The binder covers a largely helical patch on a GTA-gp10 family protein from Sphingomonadales, where greasy side chains lie among charged ones, with loops alongside. It is a 93-residue minibinder that meets this surface through its first and third helices. Every structure here is a computer model, and whether a swap strengthens, weakens or preserves binding is calculated, not measured.

Target sequence: MSDHPANAARGEHELKLGKTCYVLRPSYAAISAAEAKTGHSLMALLRLADASDLSLAHLGVVVAELIRAGAGKGDDLTAGVNAERIAELIFEEGMPHVMARVTICLLDAASGGRTATGEMKPVAEMAIS

Starting binder sequence: DIKKLLKLAKEIKNELIEELSKFLDDKDKNLKEFEKIQDKFIKKRKKFKEEVEKLAKKSDDKEKKLIYKIKDYLFWIMTRALKTVKRQVILSQ

This is the structural model for those sequences.
Amino acid sequence: MSDHPANAARGEHELKLGKTCYVLRPSYAAISAAEAKTGHSLMALLRLADASDLSLAHLGVVVAELIRAGAGKGDDLTAGVNAERIAELIFEEGMPHVMARVTICLLDAASGGRTATGEMKPVAEMAIS
Amino acid sequence: DIKKLLKLAKEIKNELIEELSKFLDDKDKNLKEFEKIQDKFIKKRKKFKEEVEKLAKKSDDKEKKLIYKIKDYLFWIMTRALKTVKRQVILSQ
């Protein structure tokens, strides 16, 4: 994991928690899992973060799903991270820093997925679950 | 054309995200340094709006709707990204 750099073309970002630098990958699967587990759509999660109303527990769930999706080939430890443990690491690292990094990652992801042919998908509409 | 506008929007967004990511990693970051980034992108937003108006003037109604949706979405992203990072730096001071 630590030697696998984030790939910006796939919307990947880096997040250091404790001694480990994790890759955050906002894949459809990661976002879908985060929505299911928090009970909030992607846009609702962004609105909660914007209002400083996103709980540590929910931030832990979101980050854990992004980390799992960003796990390198054969990195079973990263692919199996526990949301509760991630929330503990977020608390230790600092909520504002992690919130800012995750918000940037999700905003970047929300802007992706457009066609090259000039037909525009309403990205804001795609971000609404 | 609209494809060039979309490409420019993506370039501005990517540049902002990259600069904010580097700023978040800077152990010596402060509000003054954040404000330099903010001022840079306020100018880029203003220049982008000028390009939107130029293209919209020579576009039909359907194209105008798309052009303004591109602008609105870019500006929404920029505003939220700048806000979340500003909050982090203020809380860390």
């Amino acid at each position: 994991m630590s030697d696998h750099p984030a790939n910006a073309a796939r919307g990947e970002h880096e997040l250091k928690l404790g001694k480990t630098c994790y890759v955050l990958r906002p894949s459809y699967a990661a976002i879908s899992a985060a929505e299911a587990k928090t009970g909030h759509s992607l846009m609702a999660l962004l609105r909660l973060a914007d209002a400083s109303d996103l709980s540590l527990a929910h931030l832990g769930v979101v980050v854990a799903e992004l980390i799992r999706a960003g796990a390198g080939k054969g990195d079973d430890l990263t692919a199996g991270v526990n949301a509760e443990r991630i929330a503990e690491l977020i608390f230790e690292e600092g909520m504002p820093h992690v919130m800012a990094r995750v918000t940037i990652c999700l905003l970047d992801a929300a802007s992706g997925g457009r066609t090259a042919t000039g037909e525009m998908k309403p990205v804001a509409e795609m971000a609404i679950s | 054309d609209i494809k060039k506008l979309l490409k420019l929007a993506k370039e501005i967004k990517n540049e902002l995200i990259e600069e904010l990511s580097k700023f978040l990693d800077d152990k010596d970051k402060n509000l003054k340094e954040f404000e330099k980034i903010q001022d840079k992108f306020i100018k880029k937003r203003k220049k982008f709006k000028e390009e939107v108006e130029k293209l919209a003037k020579k576009s039909d109604d359907k194209e105008k709707k798309l052009i303004y949706k591109i602008k609105d979405y870019l500006f929404w992203i920029m505003t939220r990204a700048l806000k979340t990072v500003k909050r982090q730096v203020i809380l860390s001071q």

All swaps are in the binder, and each design is made from, and compared with, the best design so far.

Does Lys3Glu/Lys10Met/Leu91Met make the starting binder bind better? Neither lysine, in the first helix, has a steady partner, while Leu91, in the third, rests on the target's Pro96.

No, it is predicted to bind worse. Glu3 finds no partner, Met10 only grazes the target, and Met91 keeps the proline contact. The binder's Leu24 loses target His97, but the contacts do little to explain the decline.

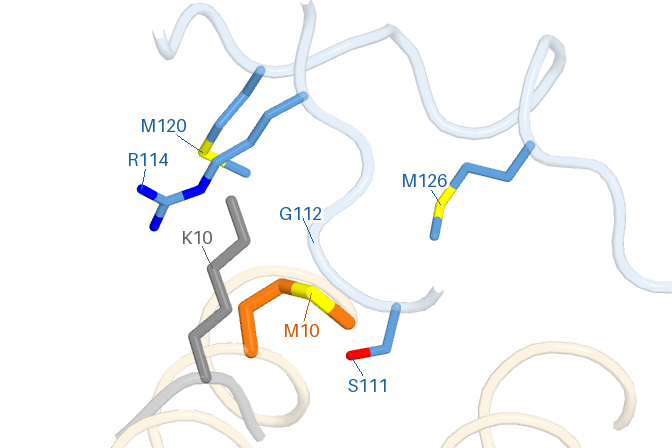
Lys10Met near target Ser111, Gly112 and Met126, with the old side chain gray, the new one orange and target residues blue. Each close-up shows one of several predicted models, with close polar atoms joined by dashes; a bond that most other predictions lack is treated as absent in the text.

Does Tyr73Pro/Leu91Tyr send binding up, down or nowhere? Tyr73, in the third helix, lies against the target's Ala110 and Ser111 and hydrogen-bonds to the Ala110 backbone; Leu91 touches target Pro96.

Down, in the model. Tyr91 still meets the proline, but Pro73 has no steady contact. Proline cannot supply that hydrogen bond and tends to distort a helix, making it the likelier culprit.

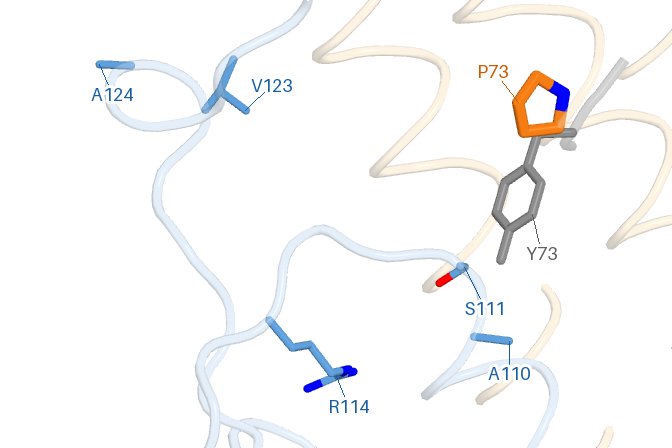
Tyr73Pro near target Ala110 and Ser111.

How does Leu6His/Ile77Phe affect recognition of the target? Leu6, early in the first helix, has no regular partner, and Ile77, in the third, leans on the target's Ser111.

Predicted recognition improves, and both swaps are kept. The binder shifts position, with His6 against target Val123 and Met126, and Phe77 against target Leu107 and Asp108. The two rings probably cover more surface, though their contributions cannot be separated.

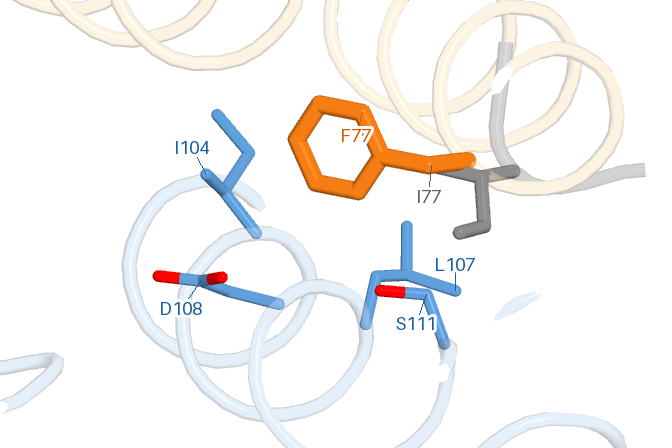
Ile77Phe with target Leu107, Asp108 and Ser111.

What verdict describes the effect of Ile17Gly/Arg80Phe/Leu91Arg? In the shifted pose, Ile17 meets the target's His13, Arg80 lies along target Leu107, and Leu91 has no steady contact.

Decline, and a large one by prediction. Phe80 reaches target Leu46, Asp50, Thr103 and Leu107, but Gly17 and Arg91 hardly reach the target. Glycine removes a packing side chain and destabilizes helices, while phenylalanine offers the acidic Asp50 no opposite charge. Either could outweigh the added contacts.

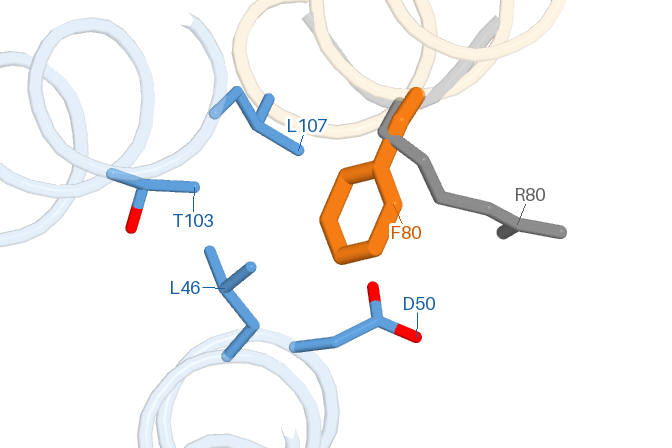
Arg80Phe with target Leu46, Asp50, Thr103 and Leu107.

Does His6Tyr/Asp25Leu help or harm? His6 sits on the target's Val123 and Met126, and Asp25, further along the first helix, forms a salt bridge with target Arg101.

It harms predicted binding badly. Tyr6 retains both contacts, adds target Pro122 and hydrogen-bonds to the backbone of target Lys121. Leu25 merely brushes target His97, so the lost charge pair is the more obvious suspect.

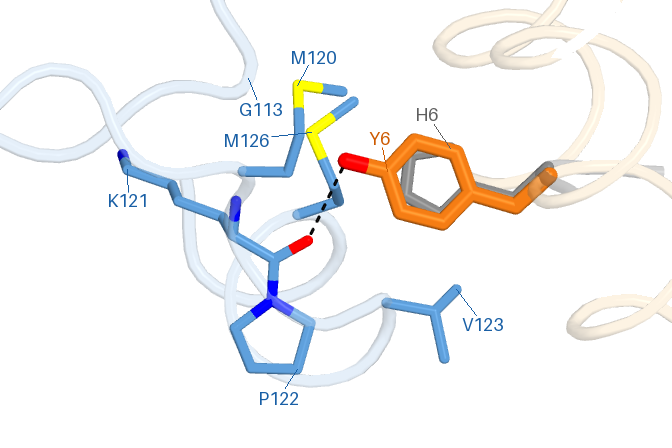
His6Tyr with target Lys121, Pro122, Val123 and Met126.

Does Leu24Tyr/Phe77Arg give a better binder? Leu24 nestles against the target's Ala100 and Arg101, and Phe77 against target Leu107 and Asp108.

No, the prediction is far worse, and the complex cannot be modelled reliably enough to read new contacts. Tyrosine may be too bulky here, or arginine may be poorly suited to covering a leucine, but both ideas are guesses.

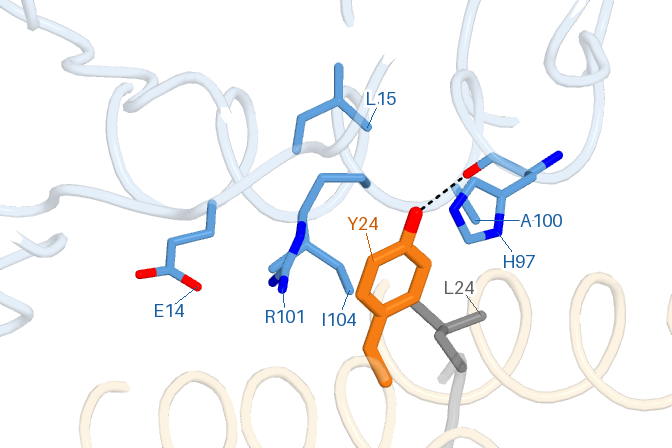
Leu24Tyr near target His97, Ala100 and Arg101.

Is binding up, down or flat with Lys69Ala/Trp76Phe? In the third helix, Lys69 hydrogen-bonds to the backbone of the target's Met126 and Ser129, while Trp76 spans target Met43, Leu107, Ala110 and Ser111.

Computed binding is down. Phe76 keeps all four neighbours, albeit with a smaller ring, whereas Ala69 scarcely touches the target. Losing the lysine's reach and hydrogen bonds probably contributes.

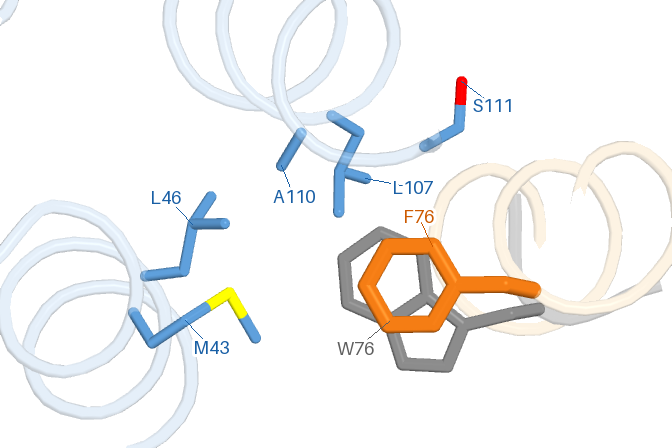
Trp76Phe with target Met43, Leu107, Ala110 and Ser111.

What does Lys10Met/Leu24Ile do to recognition? Lys10 now rests on the target's Met120, and Leu24 on target Ala100 and Arg101.

Modelled recognition improves, and the pair carries forward. Met10 adds target Arg114, Ile24 adds target His97, and the binder's His6 gains a hydrogen bond to the backbone of target Lys121. Removing a positive charge near Arg114 may help. Lys10Met also appears in the first design, which fares worse, so its value may depend on the pose or the accompanying swaps.

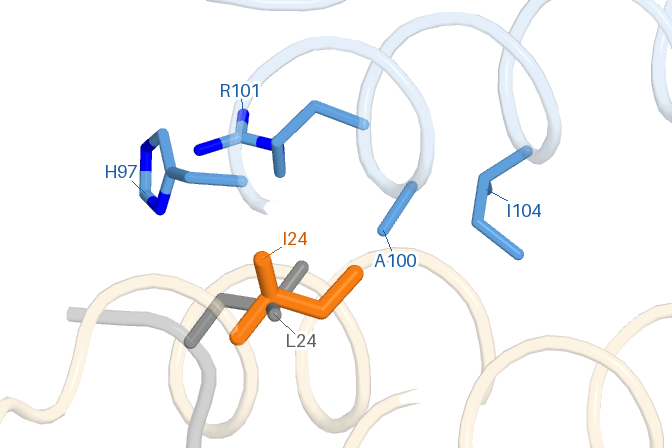
Leu24Ile with target His97, Ala100 and Arg101.

What follows from Ser21Val/Leu66Ala? Ser21, in the first helix, touches the target's Arg101, and Leu66, in the third, covers target Val123, Met126 and Ala127.

Decline, according to the model. Val21 still touches the arginine, while Ala66 keeps Met126 and Ala127 but loses Val123. Alanine may be too small for this greasy patch, although valine adds no new contact at 21 and could share the blame.

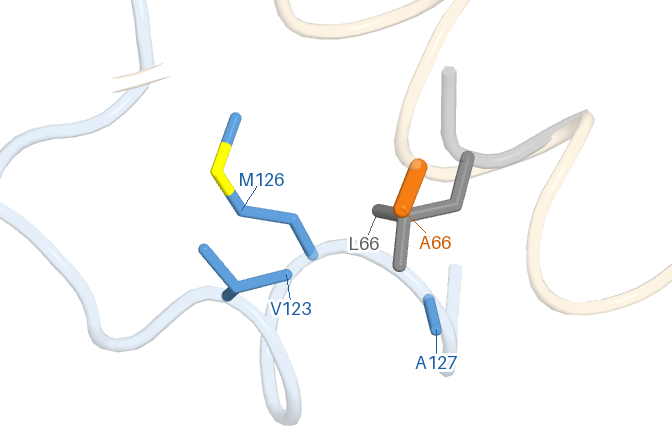
Leu66Ala with target Val123, Met126 and Ala127.

Is Ser21Glu/Asp25Thr/Ile70Tyr helpful or harmful? Ser21 touches the target's Arg101, Asp25 pairs with that arginine and hydrogen-bonds to target His97, and Ile70, in the third helix, meets target Met126.

Very harmful, the prediction says. Glu21 makes its own salt bridge to Arg101 and a hydrogen bond to target His13, Tyr70 stays on Met126, and Thr25 is left with glancing contacts. The binder's His6 and Lys69 each lose a hydrogen bond too. An acid at 21 apparently cannot make up for these losses.

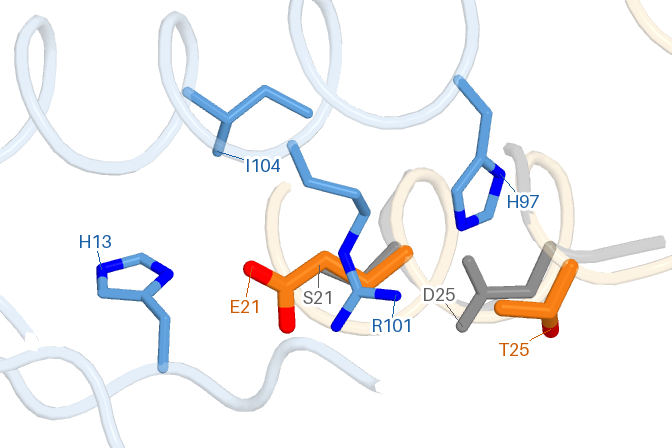
Ser21Glu and Asp25Thr with target His13, His97 and Arg101.

Does Ser21Tyr/Leu66Val/Tyr73Ser make binding stronger? Ser21 contacts the target's Arg101, Leu66 covers target Val123, Met126 and Ala127, and Tyr73 lies across target Ser111, Gly112, Gly113 and Met126.

Yes, predicted binding rises, and all three swaps are adopted. Tyr21 lies against target His13, Arg101 and Ile104, hydrogen-bonding to His13 and the Arg101 backbone. Ser73 hydrogen-bonds to the backbone of Ser111 and Gly112, while Val66 gives up Val123. A large polar ring at 21 and a small hydroxyl at 73 plausibly suit their surroundings, but no single swap can be credited.

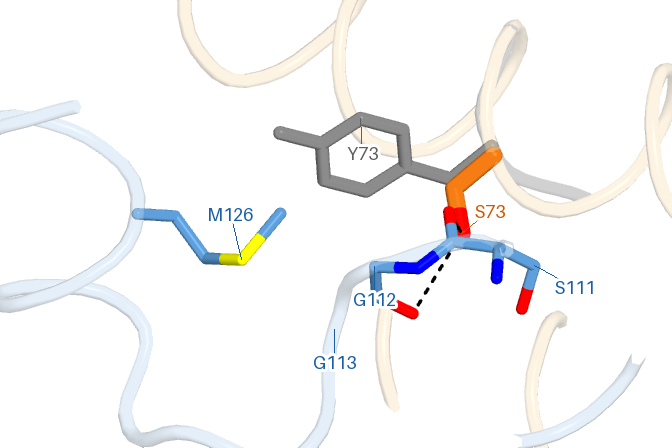
Tyr73Ser with target Ser111, Gly112, Gly113 and Met126.

Up, down or flat for Asp25Thr/Arg80Phe? Asp25 bonds with the target's His97 and Arg101, while Arg80 lies on target Leu107 and now forms a salt bridge with target Asp50.

Down, by calculation. Thr25 manages a hydrogen bond to Arg101 and Phe80 stays on Leu107, but both salt bridges vanish. Neutral replacements seem a poor match for these charged partners.

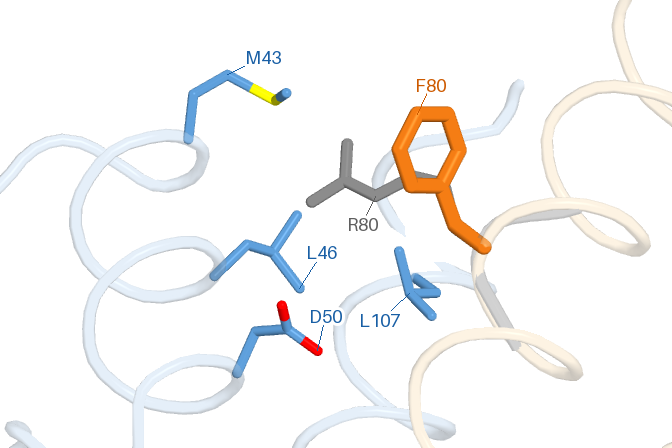
Arg80Phe with target Asp50 and Leu107.

How well is the target recognized after His6Phe/Tyr21Glu? His6 touches the target's Met120, Lys121 and Met126, bonding to the Lys121 backbone. Tyr21 packs among target His13, Arg101 and Ile104 and makes two hydrogen bonds.

Predicted recognition suffers. Phe6 finds target Gly113, Met120, Val123 and Met126 but cannot make histidine's hydrogen bond. Glu21 bonds to His13 and forms a salt bridge with Arg101, yet no longer packs against His13 or Ile104. That extra charge pair may be worth less than the ring it replaces.

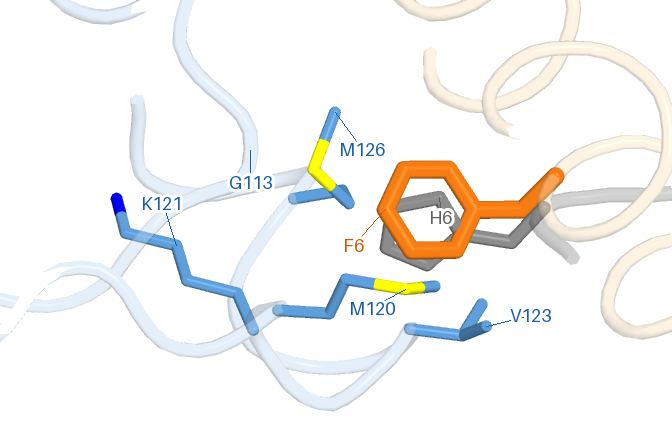
His6Phe with target Gly113, Met120, Lys121, Val123 and Met126.

Which word sums up Ile17Leu/Leu20Met? In the middle of the first helix, Ile17 touches the target's His13, Ile104 and Asp108, and Leu20 also rests on Ile104.

Decline, as modelled. Leu17 retains only His13, and Met20 just skims Ile104. Both remain hydrophobic, which suggests that shape matters for covering this target isoleucine.

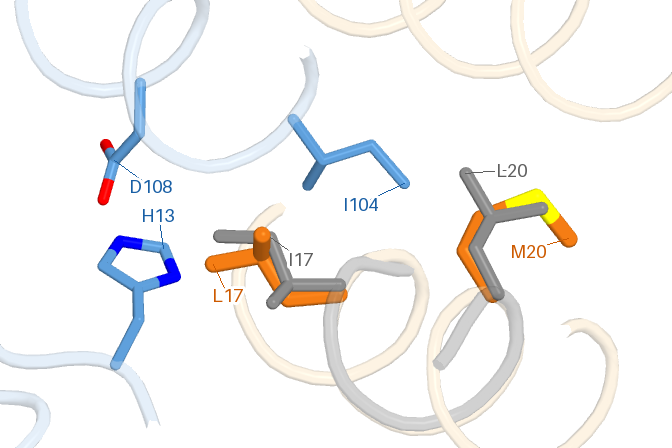
Ile17Leu and Leu20Met with target His13, Ile104 and Asp108.

Does Asn14Tyr/Tyr21His/Lys69Val help or hurt? Asn14, in the first helix, grazes the target's Ala8 and Arg114, and Tyr21 sits among target His13, Arg101 and Ile104. Lys69 touches target Met126 and hydrogen-bonds to target Ser129.

It hurts predicted binding greatly. Tyr14 settles on Ala8, but His21 loses Ile104 and the hydrogen bond to His13, and Val69 loses Ser129. The binder's Ile17 also slips off target Ile104 and Asp108. Losses at several sites probably add up.

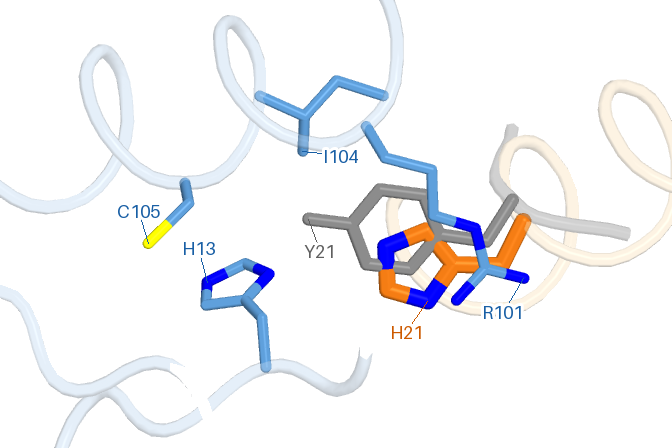
Tyr21His with target His13, Arg101 and Ile104.

Does the binder hold on better with Asn14Ile/Ile24Met? Asn14 only brushes the target's Ala8 and Arg114, while Ile24 contacts target His97, Ala100 and Arg101.

No, computed binding stays about the same, and the swaps are not kept. Ile14 rests on Ala8 and Met24 keeps all three neighbours. Position 24 seems to tolerate another nonaromatic, greasy side chain, though small gains and losses may cancel.

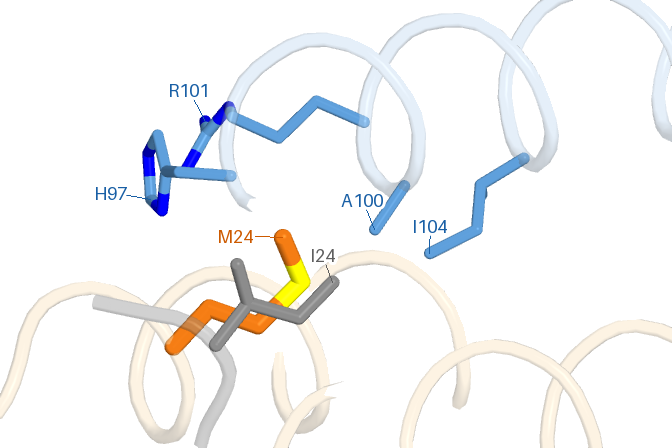
Ile24Met with target His97, Ala100 and Arg101.

Which way does Ile17Met/Lys69Met move binding, if at all? Ile17 meets the target's His13, Ile104 and Asp108, while Lys69 touches target Met126 and bonds to the side chain and backbone of target Ser129.

Down, in the prediction. Met17 loses His13, and Met69 keeps only Met126. Methionine approaches lysine's length but lacks its hydrogen-bonding amine, which may explain part of the drop.

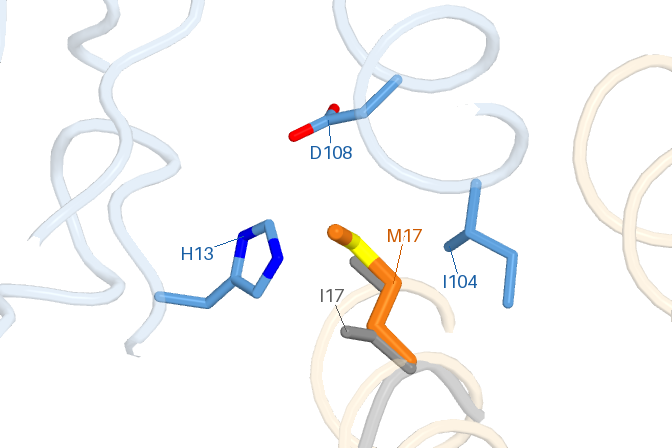
Ile17Met with target His13, Ile104 and Asp108.

The best design overall is the one completed by Ser21Tyr/Leu66Val/Tyr73Ser, which also carries Leu6His/Ile77Phe and Lys10Met/Leu24Ile. It is predicted to bind far better than the start, and its interface is modelled with confidence.

Final binder sequence: DIKKLHKLAMEIKNELIEELYKFIDDKDKNLKEFEKIQDKFIKKRKKFKEEVEKLAKKSDDKEKKVIYKIKDSLFWFMTRALKTVKRQVILSQ

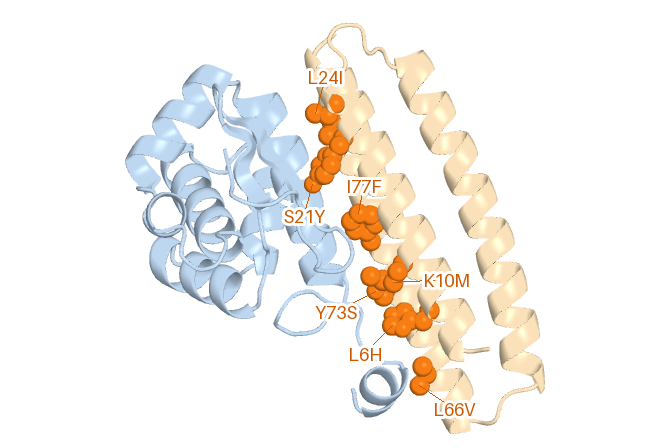
The whole final complex, with the target pale blue, the binder pale orange and side chains that differ from the start as orange spheres.

What, then, does this target want from a binder? Because swaps always come in groups, the evidence for any one position is indirect. The predictions favor close hydrophobic cover of the helical patch: binder Ile17, Leu20 and Tyr21 around target Ile104, binder Trp76 and Phe77 over target Leu107, and isoleucine or perhaps methionine at binder position 24. Toward the target's tail, they favor binder His6 and Met10 against target Met120, with binder Val66 against target Met126.

Around that packing, the modelled interface uses matched charges: binder Lys13 with target Asp108, binder Asp25 with target Arg101, and binder Arg80 and Arg87 with target Asp50. It also uses side chains that hydrogen-bond to the target's backbone, at binder positions 6, 21, 69 and 73. The predictions argue against glycine or proline at these helical contact sites, against neutral replacements for binder Asp25, Lys69 or Arg80, and against reshaping Ile17, even into another greasy residue.